Target, a MarR family winged helix-turn-helix transcriptional regulator from Nisaea: MADMDAKLAGYMSANCLVLKTRRAARSITRRYNRLDLPLDLSAPQILLLFSISGGGFESVSALAERTAIERSALTRNLKVLRKKGLISSEAEGRGRAQRVELTPEGAKCVADFIPIWFEAHDRIKEDLGEEKWNKVQEALQILSDLN

Starting minibinder: SNEYAIALAEIALDTAYGWYGNGNGSPSSVADLLELVVKNAKDKDKKAAKDAKKTAEDVAKETEDDEEIDNKDFMSAFNRLDSALSSLDAQLSQ

The predicted pose of the binder on its target:
């Protein structure tokens, strides 16, 4: 029974779309982690900074909901970004809610990330070749549209 | 065969990366999954699984105060966890 259960689990791992998509995401994350990102930021930190750029002075609670980042992880990464001078936060008058926005230094950091992002993705496209690149883009879109 | 142990190690890797990226899961959850890897791996691989589990447990202690941990310490802990899990995954696949 244990050997049969092990074979079944192995088959499911090799064919499960949930596990396959998570493995693919892990592979891409590792590529991002090897990049020389601005100011020694991690990939989650630079992506968070980018997300704040699109949010237009939103509360920390709204940011957590929009990004699906757990509150403790968000608090830790916002502290890093604030310490590096890349974001500022202001309490709303009566609301007391912290709101976040990019500083000019944060905006420059996002801008500096743009060519890095293009180079990283151009390298992936080169490694795959155009045919495989297009198949990956199509497959990801198909899975995204299932709902 | 190690197929089940490999599947469990892959789930442990996924859990570690969810924790790293979004705070989903925890190093304690990784350690729990690695206990299952220890139980299911071939005898030749059980030591590597136990060592990875110990690393996950150490990381869990080091990162226990998730909001207050210094960023350098957090990144160091994640890198050690990722390295341990990746090495185990490679060994199980031999």

The site includes an arginine-rich target helix (Arg22, Arg23, Arg26, Arg30), the stretch from Ser42 to Gln45, and a loop around Glu70 leading into the helix bearing Arg76. The binder faces it with helices 1 and 4 and a loop.

Every structure and effect here is computed, not measured. Each variant is compared with the incumbent, the best design so far. Edited residues are always the binder's, and the residues they touch are the target's.

## Position 3

Glu3, early in helix 1, grazes target Ala6, Lys7 and Gly10. How does Glu3 to Arg affect the bound state? It is predicted to be destabilised. No reliable pose emerges, perhaps because the new positive charge sits near Lys7.

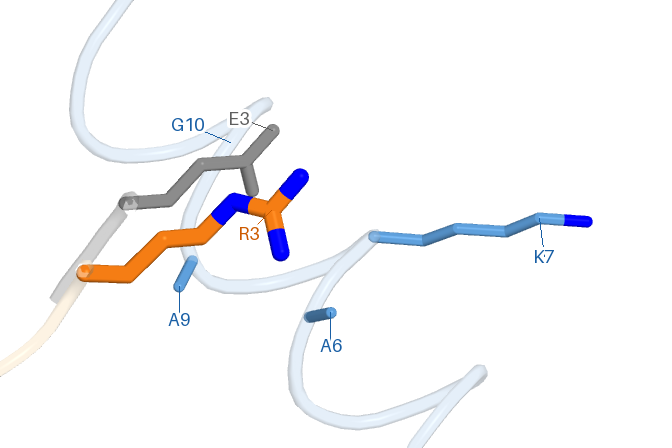
Glu3 to Arg by target Ala6, Lys7 and Gly10, with the old side chain gray, the new one orange and target residues blue. Here and below, any dashes link polar atoms that lie close in one sampled model; the description keeps to bonds found in a majority of the models.

## Positions 23 and 74

Loop residue Gly23 brushes target Glu70 and Ala73, while Phe74 in helix 4 rests on Arg76. Would Gly23 to His with Phe74 to Glu leave binding unaffected? No, predicted binding drops sharply. The placement becomes uncertain. Histidine may crowd the loop, but either edit could be responsible.

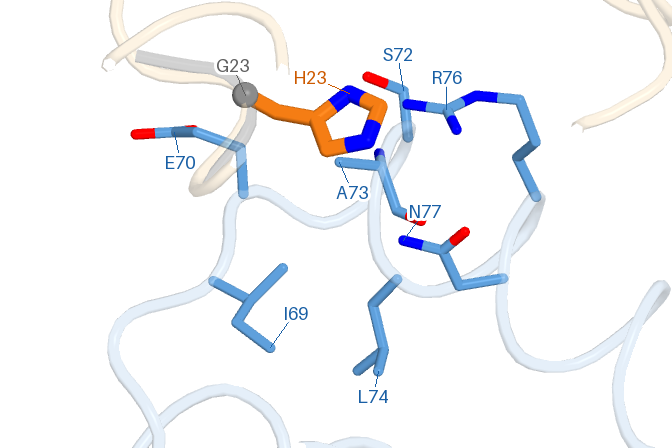
Gly23 to His, overlaid on the earlier pose, near target Glu70, Ala73 and Arg76.

## Position 14

Asp14 in helix 1 lies against target Arg22. Is there any benefit from Asp14 to Tyr? None: it is a predicted liability. The binder finds no convincing pose, which could reflect added bulk or lost charge.

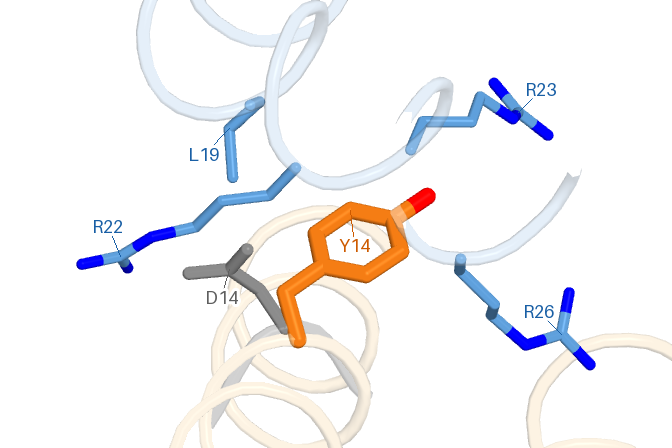
Asp14 to Tyr among target Leu19, Arg22, Arg23 and Arg26.

## Position 14 again

What does a small replacement, Asp14 to Ser, do to that contact with target Arg22 and to the complex? The modelled complex is destabilised, and its pose is unsettled. Since large and small neutral residues both lose, the negative charge probably matters.

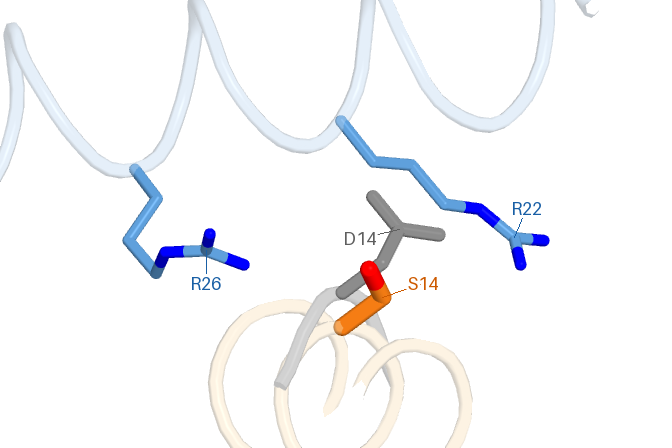
Asp14 to Ser beside target Arg22 and Arg26.

## Position 89

Asp89 in helix 4 has no steady partner. Is it true that Asp89 to Glu leaves binding unaffected? Yes, essentially, in the prediction. Glutamate finds no lasting partner either. Elsewhere a few contacts come and go, and the salt bridge from binder Glu68 to target Lys79 disappears. The incumbent stays.

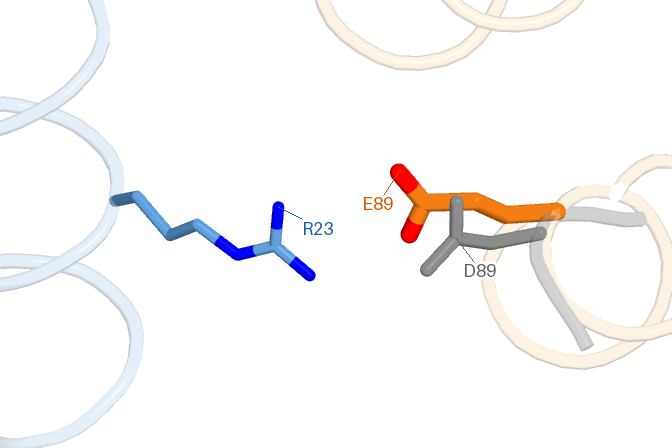
Asp89 to Glu with target Arg23.

## Positions 69 and 71

Loop residue Ile69 skims target Arg76, and Asn71 in helix 4 hydrogen-bonds to Gln45 and touches Val80. Does binding gain from Ile69 to Trp with Asn71 to Tyr? No, the predicted cost is large. No dependable pose remains. The rings may be too bulky here, though their effects cannot be separated.

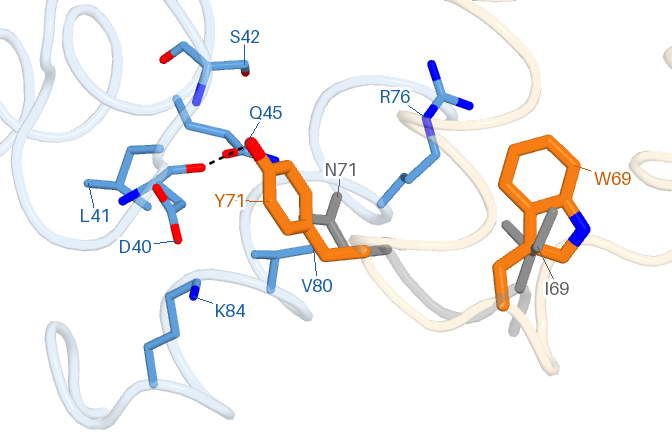
Ile69 to Trp and Asn71 to Tyr near target Gln45, Arg76 and Val80.

## Position 68

Loop residue Glu68 forms a salt bridge with target Lys79. How does the bound state respond to Glu68 to Lys? It is essentially unaltered in the model, and the incumbent stays. Lysine makes no steady contact, so the bridge seems to contribute little, as is common where water competes for charges.

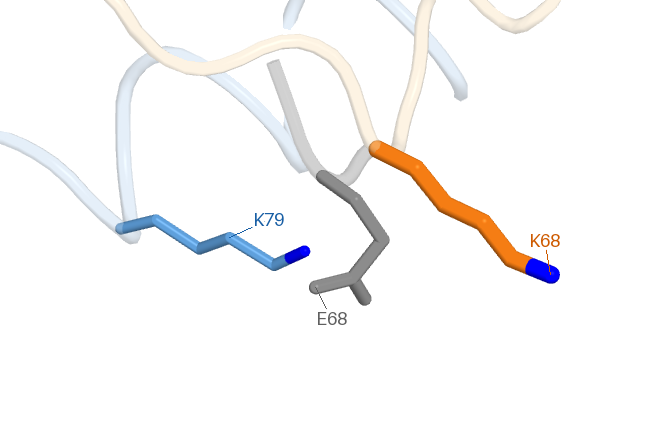
Glu68 to Lys with target Lys79.

## Position 3 again

Would Glu3 to Leu, at the light contact with target Ala6, Lys7 and Gly10, leave binding as it is? Yes, predicted binding is about the same, and the edit is not kept. Leucine rests on target Ala9, and binder Glu10 reaches target Leu19. The acid looks dispensable, suggesting that arginine's trouble lay in what it added.

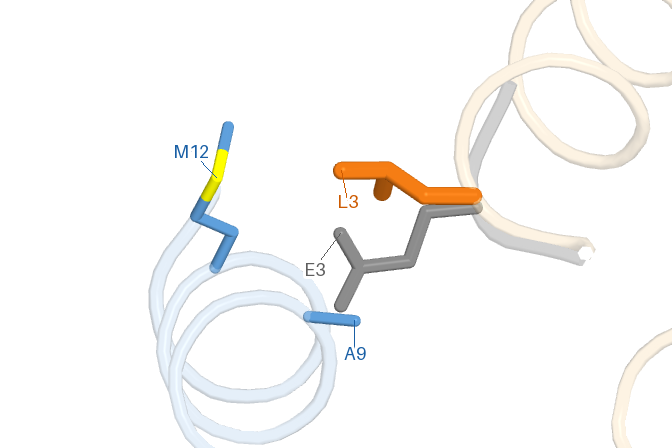
Glu3 to Leu near target Ala9 and Met12, with the old binder overlaid on the new pose.

## Positions 4 and 74

Tyr4 in helix 1 covers target Ala6 and Ala9, and Phe74 leans on Arg76. Is anything gained by Tyr4 to Glu with Phe74 to Leu? No, the pair is a predicted liability. The pose becomes doubtful, and losing either ring's packing might explain it.

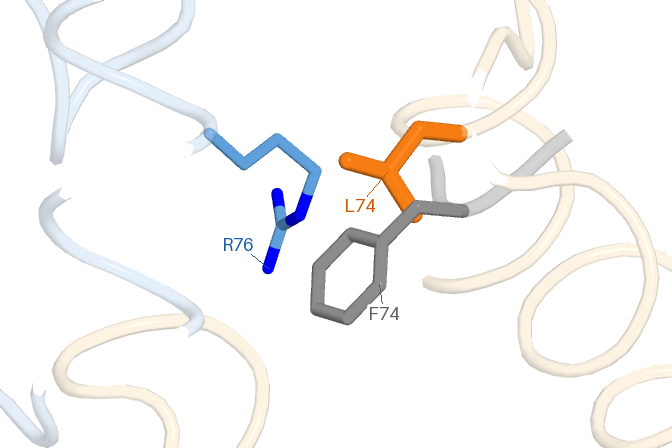
Phe74 to Leu beside target Arg76.

## Position 7

Ala7 in helix 1 only just reaches target Ala9 and Ser13. What is the impact of Ala7 to Trp? The computed bound state is about as stable as before, so the incumbent stays. Tryptophan merely brushes target Leu19, apparently burying too little to help.

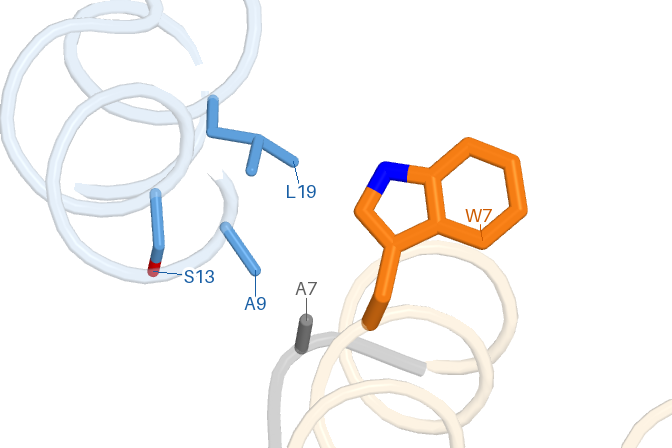
Ala7 to Trp near target Ala9, Ser13 and Leu19.

## Positions 17 and 22

In helix 1, Tyr17 lies across target Arg26, Thr29 and Arg30, hydrogen-bonding to the last, while Asn22 bonds backbone to backbone with Glu70. Would Tyr17 to Phe with Asn22 to Thr leave binding unchanged? No, predicted binding rises, and this variant becomes the incumbent.

Phenylalanine keeps the packing without the hydrogen bond. Threonine keeps the backbone bond and adds contact with target Ile69. Better nonpolar packing is a plausible reason, but neither edit can be credited alone.

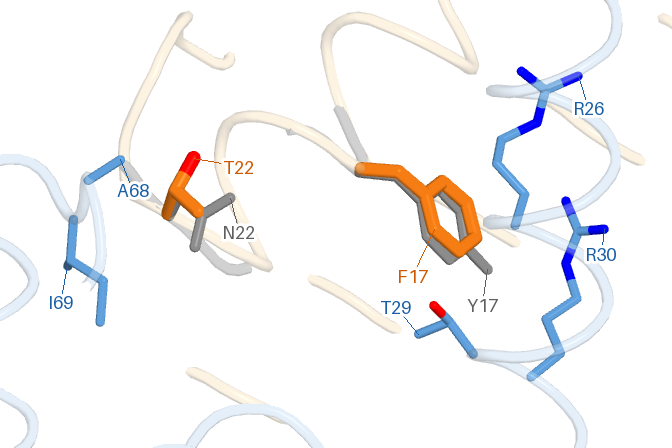
Tyr17 to Phe and Asn22 to Thr with target Arg26, Thr29, Arg30 and Ile69.

## Positions 20 and 22

Tyr20 in helix 1 contacts target Thr29, Asn33 and Pro44, hydrogen-bonding to Asn33. Thr22 meets Ile69 and Glu70. Is there a benefit from Tyr20 to Lys with Thr22 to Asp? None: the predicted loss is severe. The binder has no clear placement. Removing the ring could be responsible, as could putting an acid near target Glu70.

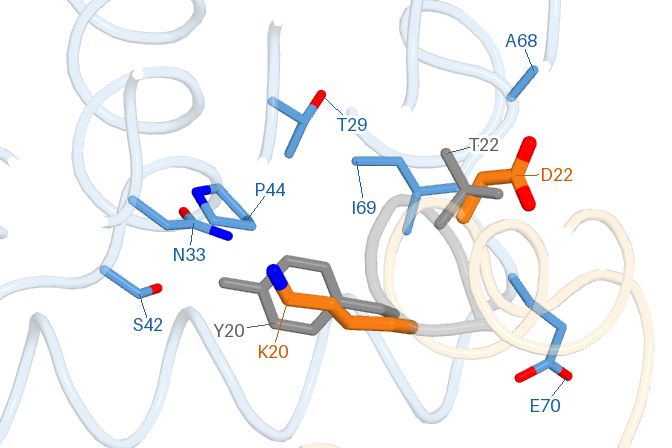
Tyr20 to Lys and Thr22 to Asp near target Asn33, Pro44, Ile69 and Glu70.

## Positions 14 and 22

Asp14 adjoins target Arg22, and binder Thr22 sits against target Ile69 and Glu70. How does the complex fare with Asp14 to Tyr and Thr22 to Met? It is strongly destabilised in the model, with no trustworthy pose. Tyr14 was already unfavourable alone, so methionine's share is unclear.

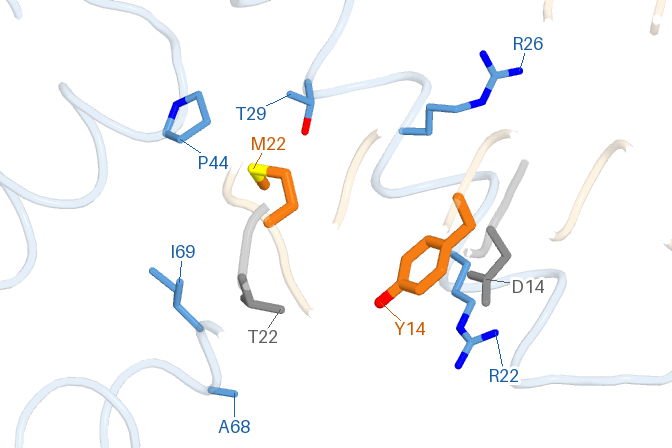
Asp14 to Tyr and Thr22 to Met near target Arg22, Arg26 and Ile69.

## Position 74

Phe74 presses on target Arg76. Is it true that Phe74 to Arg leaves binding unaffected? No, predicted binding rises greatly, giving a new incumbent.

The pose shifts, and Arg74 lies against target Ser42 and Pro44. Binder Gly23 now hydrogen-bonds through its backbone to Arg76, and binder Asn24 engages Ala68 and Ile69. Binder Tyr20 leaves Pro44, and Thr22 lets go of Ile69 and Glu70. Arginine forms no salt bridge, so the gain probably comes from a better overall fit.

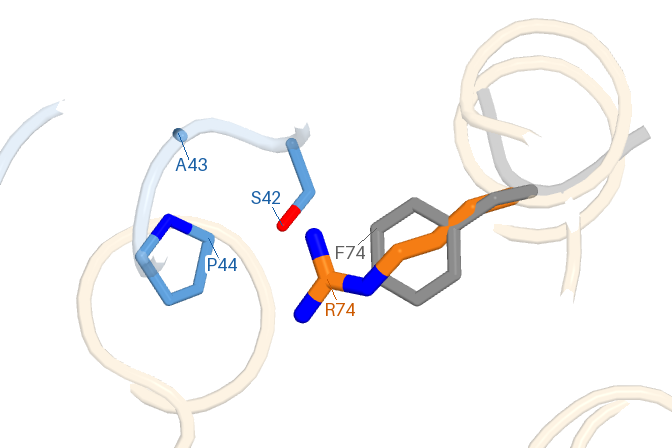
Phe74 to Arg by target Ser42, Ala43 and Pro44, with the old binder overlaid on the new pose.

## Positions 21 and 24

Gly21 in helix 1 grazes target Ala43, Pro44 and Leu47. Loop residue Asn24 hydrogen-bonds to the backbone of Ala68 and Glu70 and touches Ile69 and Glu70. Does Gly21 to Lys with Asn24 to Ser bring any benefit? No, it is a major predicted liability. The pose is uncertain, and crowding or lost hydrogen bonds could be the cause.

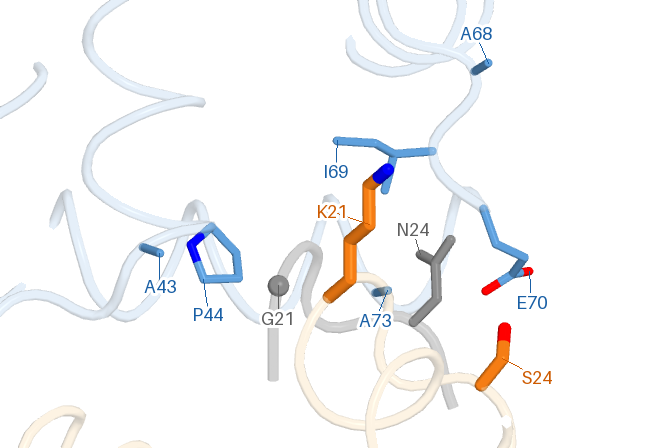
Gly21 to Lys and Asn24 to Ser near target Pro44, Ala68, Ile69 and Glu70.

## Position 21

What does Gly21 to Lys do alone, beside target Ala43, Pro44 and Leu47? The modelled bound state is greatly destabilised. This edit suffices to unsettle the pose, probably because a long, charged side chain cannot fit against that nonpolar patch.

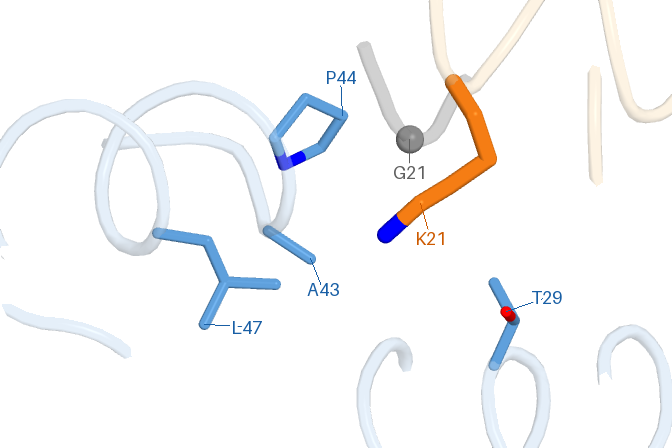
Gly21 to Lys beside target Ala43, Pro44 and Leu47.

## Position 24

Would Asn24 to Ser alone, at the contact with target Ala68 to Glu70, leave binding unaffected? No, predicted binding drops.

Serine touches Glu70 but loses the hydrogen bonds, likely because it is too short. The pose shifts: binder Gly23 releases target Arg76, and binder Tyr20 loses Thr29 and its bond to Asn33. Regained contacts with target Pro44 and the Glu70 backbone do not appear to compensate.

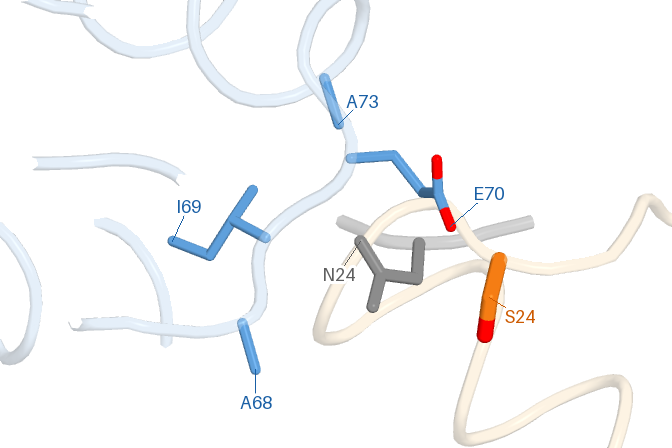
Asn24 to Ser with target Ala68, Ile69, Glu70 and Ala73.

## Position 67

Loop residue Glu67 now forms a salt bridge with target Lys79. Is there any benefit from Glu67 to Ala? Yes, a predicted benefit, and the edit is kept. Ala67 nestles against target Arg76 and Asn77, and its backbone hydrogen-bonds to Gln45. The small side chain seems to let the loop settle closer, outweighing the lost bridge.

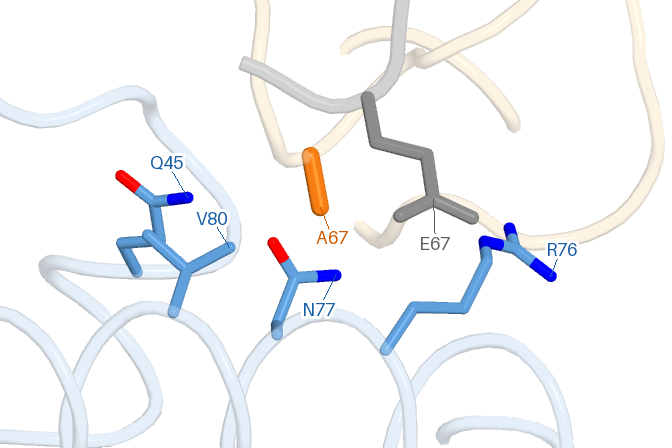
Glu67 to Ala near target Gln45, Arg76 and Asn77, with the old binder overlaid on the new pose.

## What this target wants

The best design carries Tyr17 to Phe, Asn22 to Thr, Phe74 to Arg and Glu67 to Ala. Its interface is confidently modelled, and it is predicted to bind far better than the start.

Final sequence: SNEYAIALAEIALDTAFGWYGTGNGSPSSVADLLELVVKNAKDKDKKAAKDAKKTAEDVAKETEDDAEIDNKDRMSAFNRLDSALSSLDAQLSQ

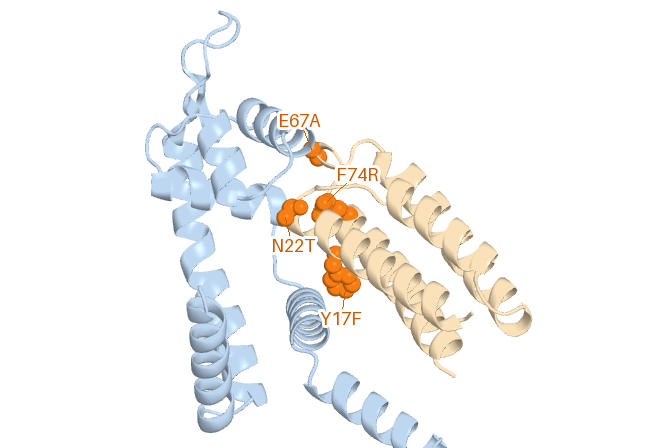
The final complex, with the target pale blue, the binder pale orange and side chains differing from the start as orange spheres.

Along the target's arginine-rich helix, the predictions favor acids flanking aromatic rings. Binder Asp14 pairs with target Arg22 and Arg26, while Phe17 and Tyr20 cover the surface from Arg26 to Asn33. Binder Glu10 and Asp82, neither of them varied, bridge to Arg26 and Arg30 respectively.

Elsewhere the predictions favor close fit and backbone hydrogen bonds: Arg74 against target Ser42 and Pro44, Asn24 bonded to the Ala68 to Glu70 loop, and small residues at binder positions 21 and 67. Binder Gly23 and Asn71 also make hydrogen bonds, though each was changed only as part of a pair.

They argue against removing the charge at binder position 14, shortening Asn24, or placing lysine at 21 or arginine at 3. Salt bridges to target Lys79 appear dispensable, and the peripheral edits at binder positions 7 and 89 bring no predicted gain.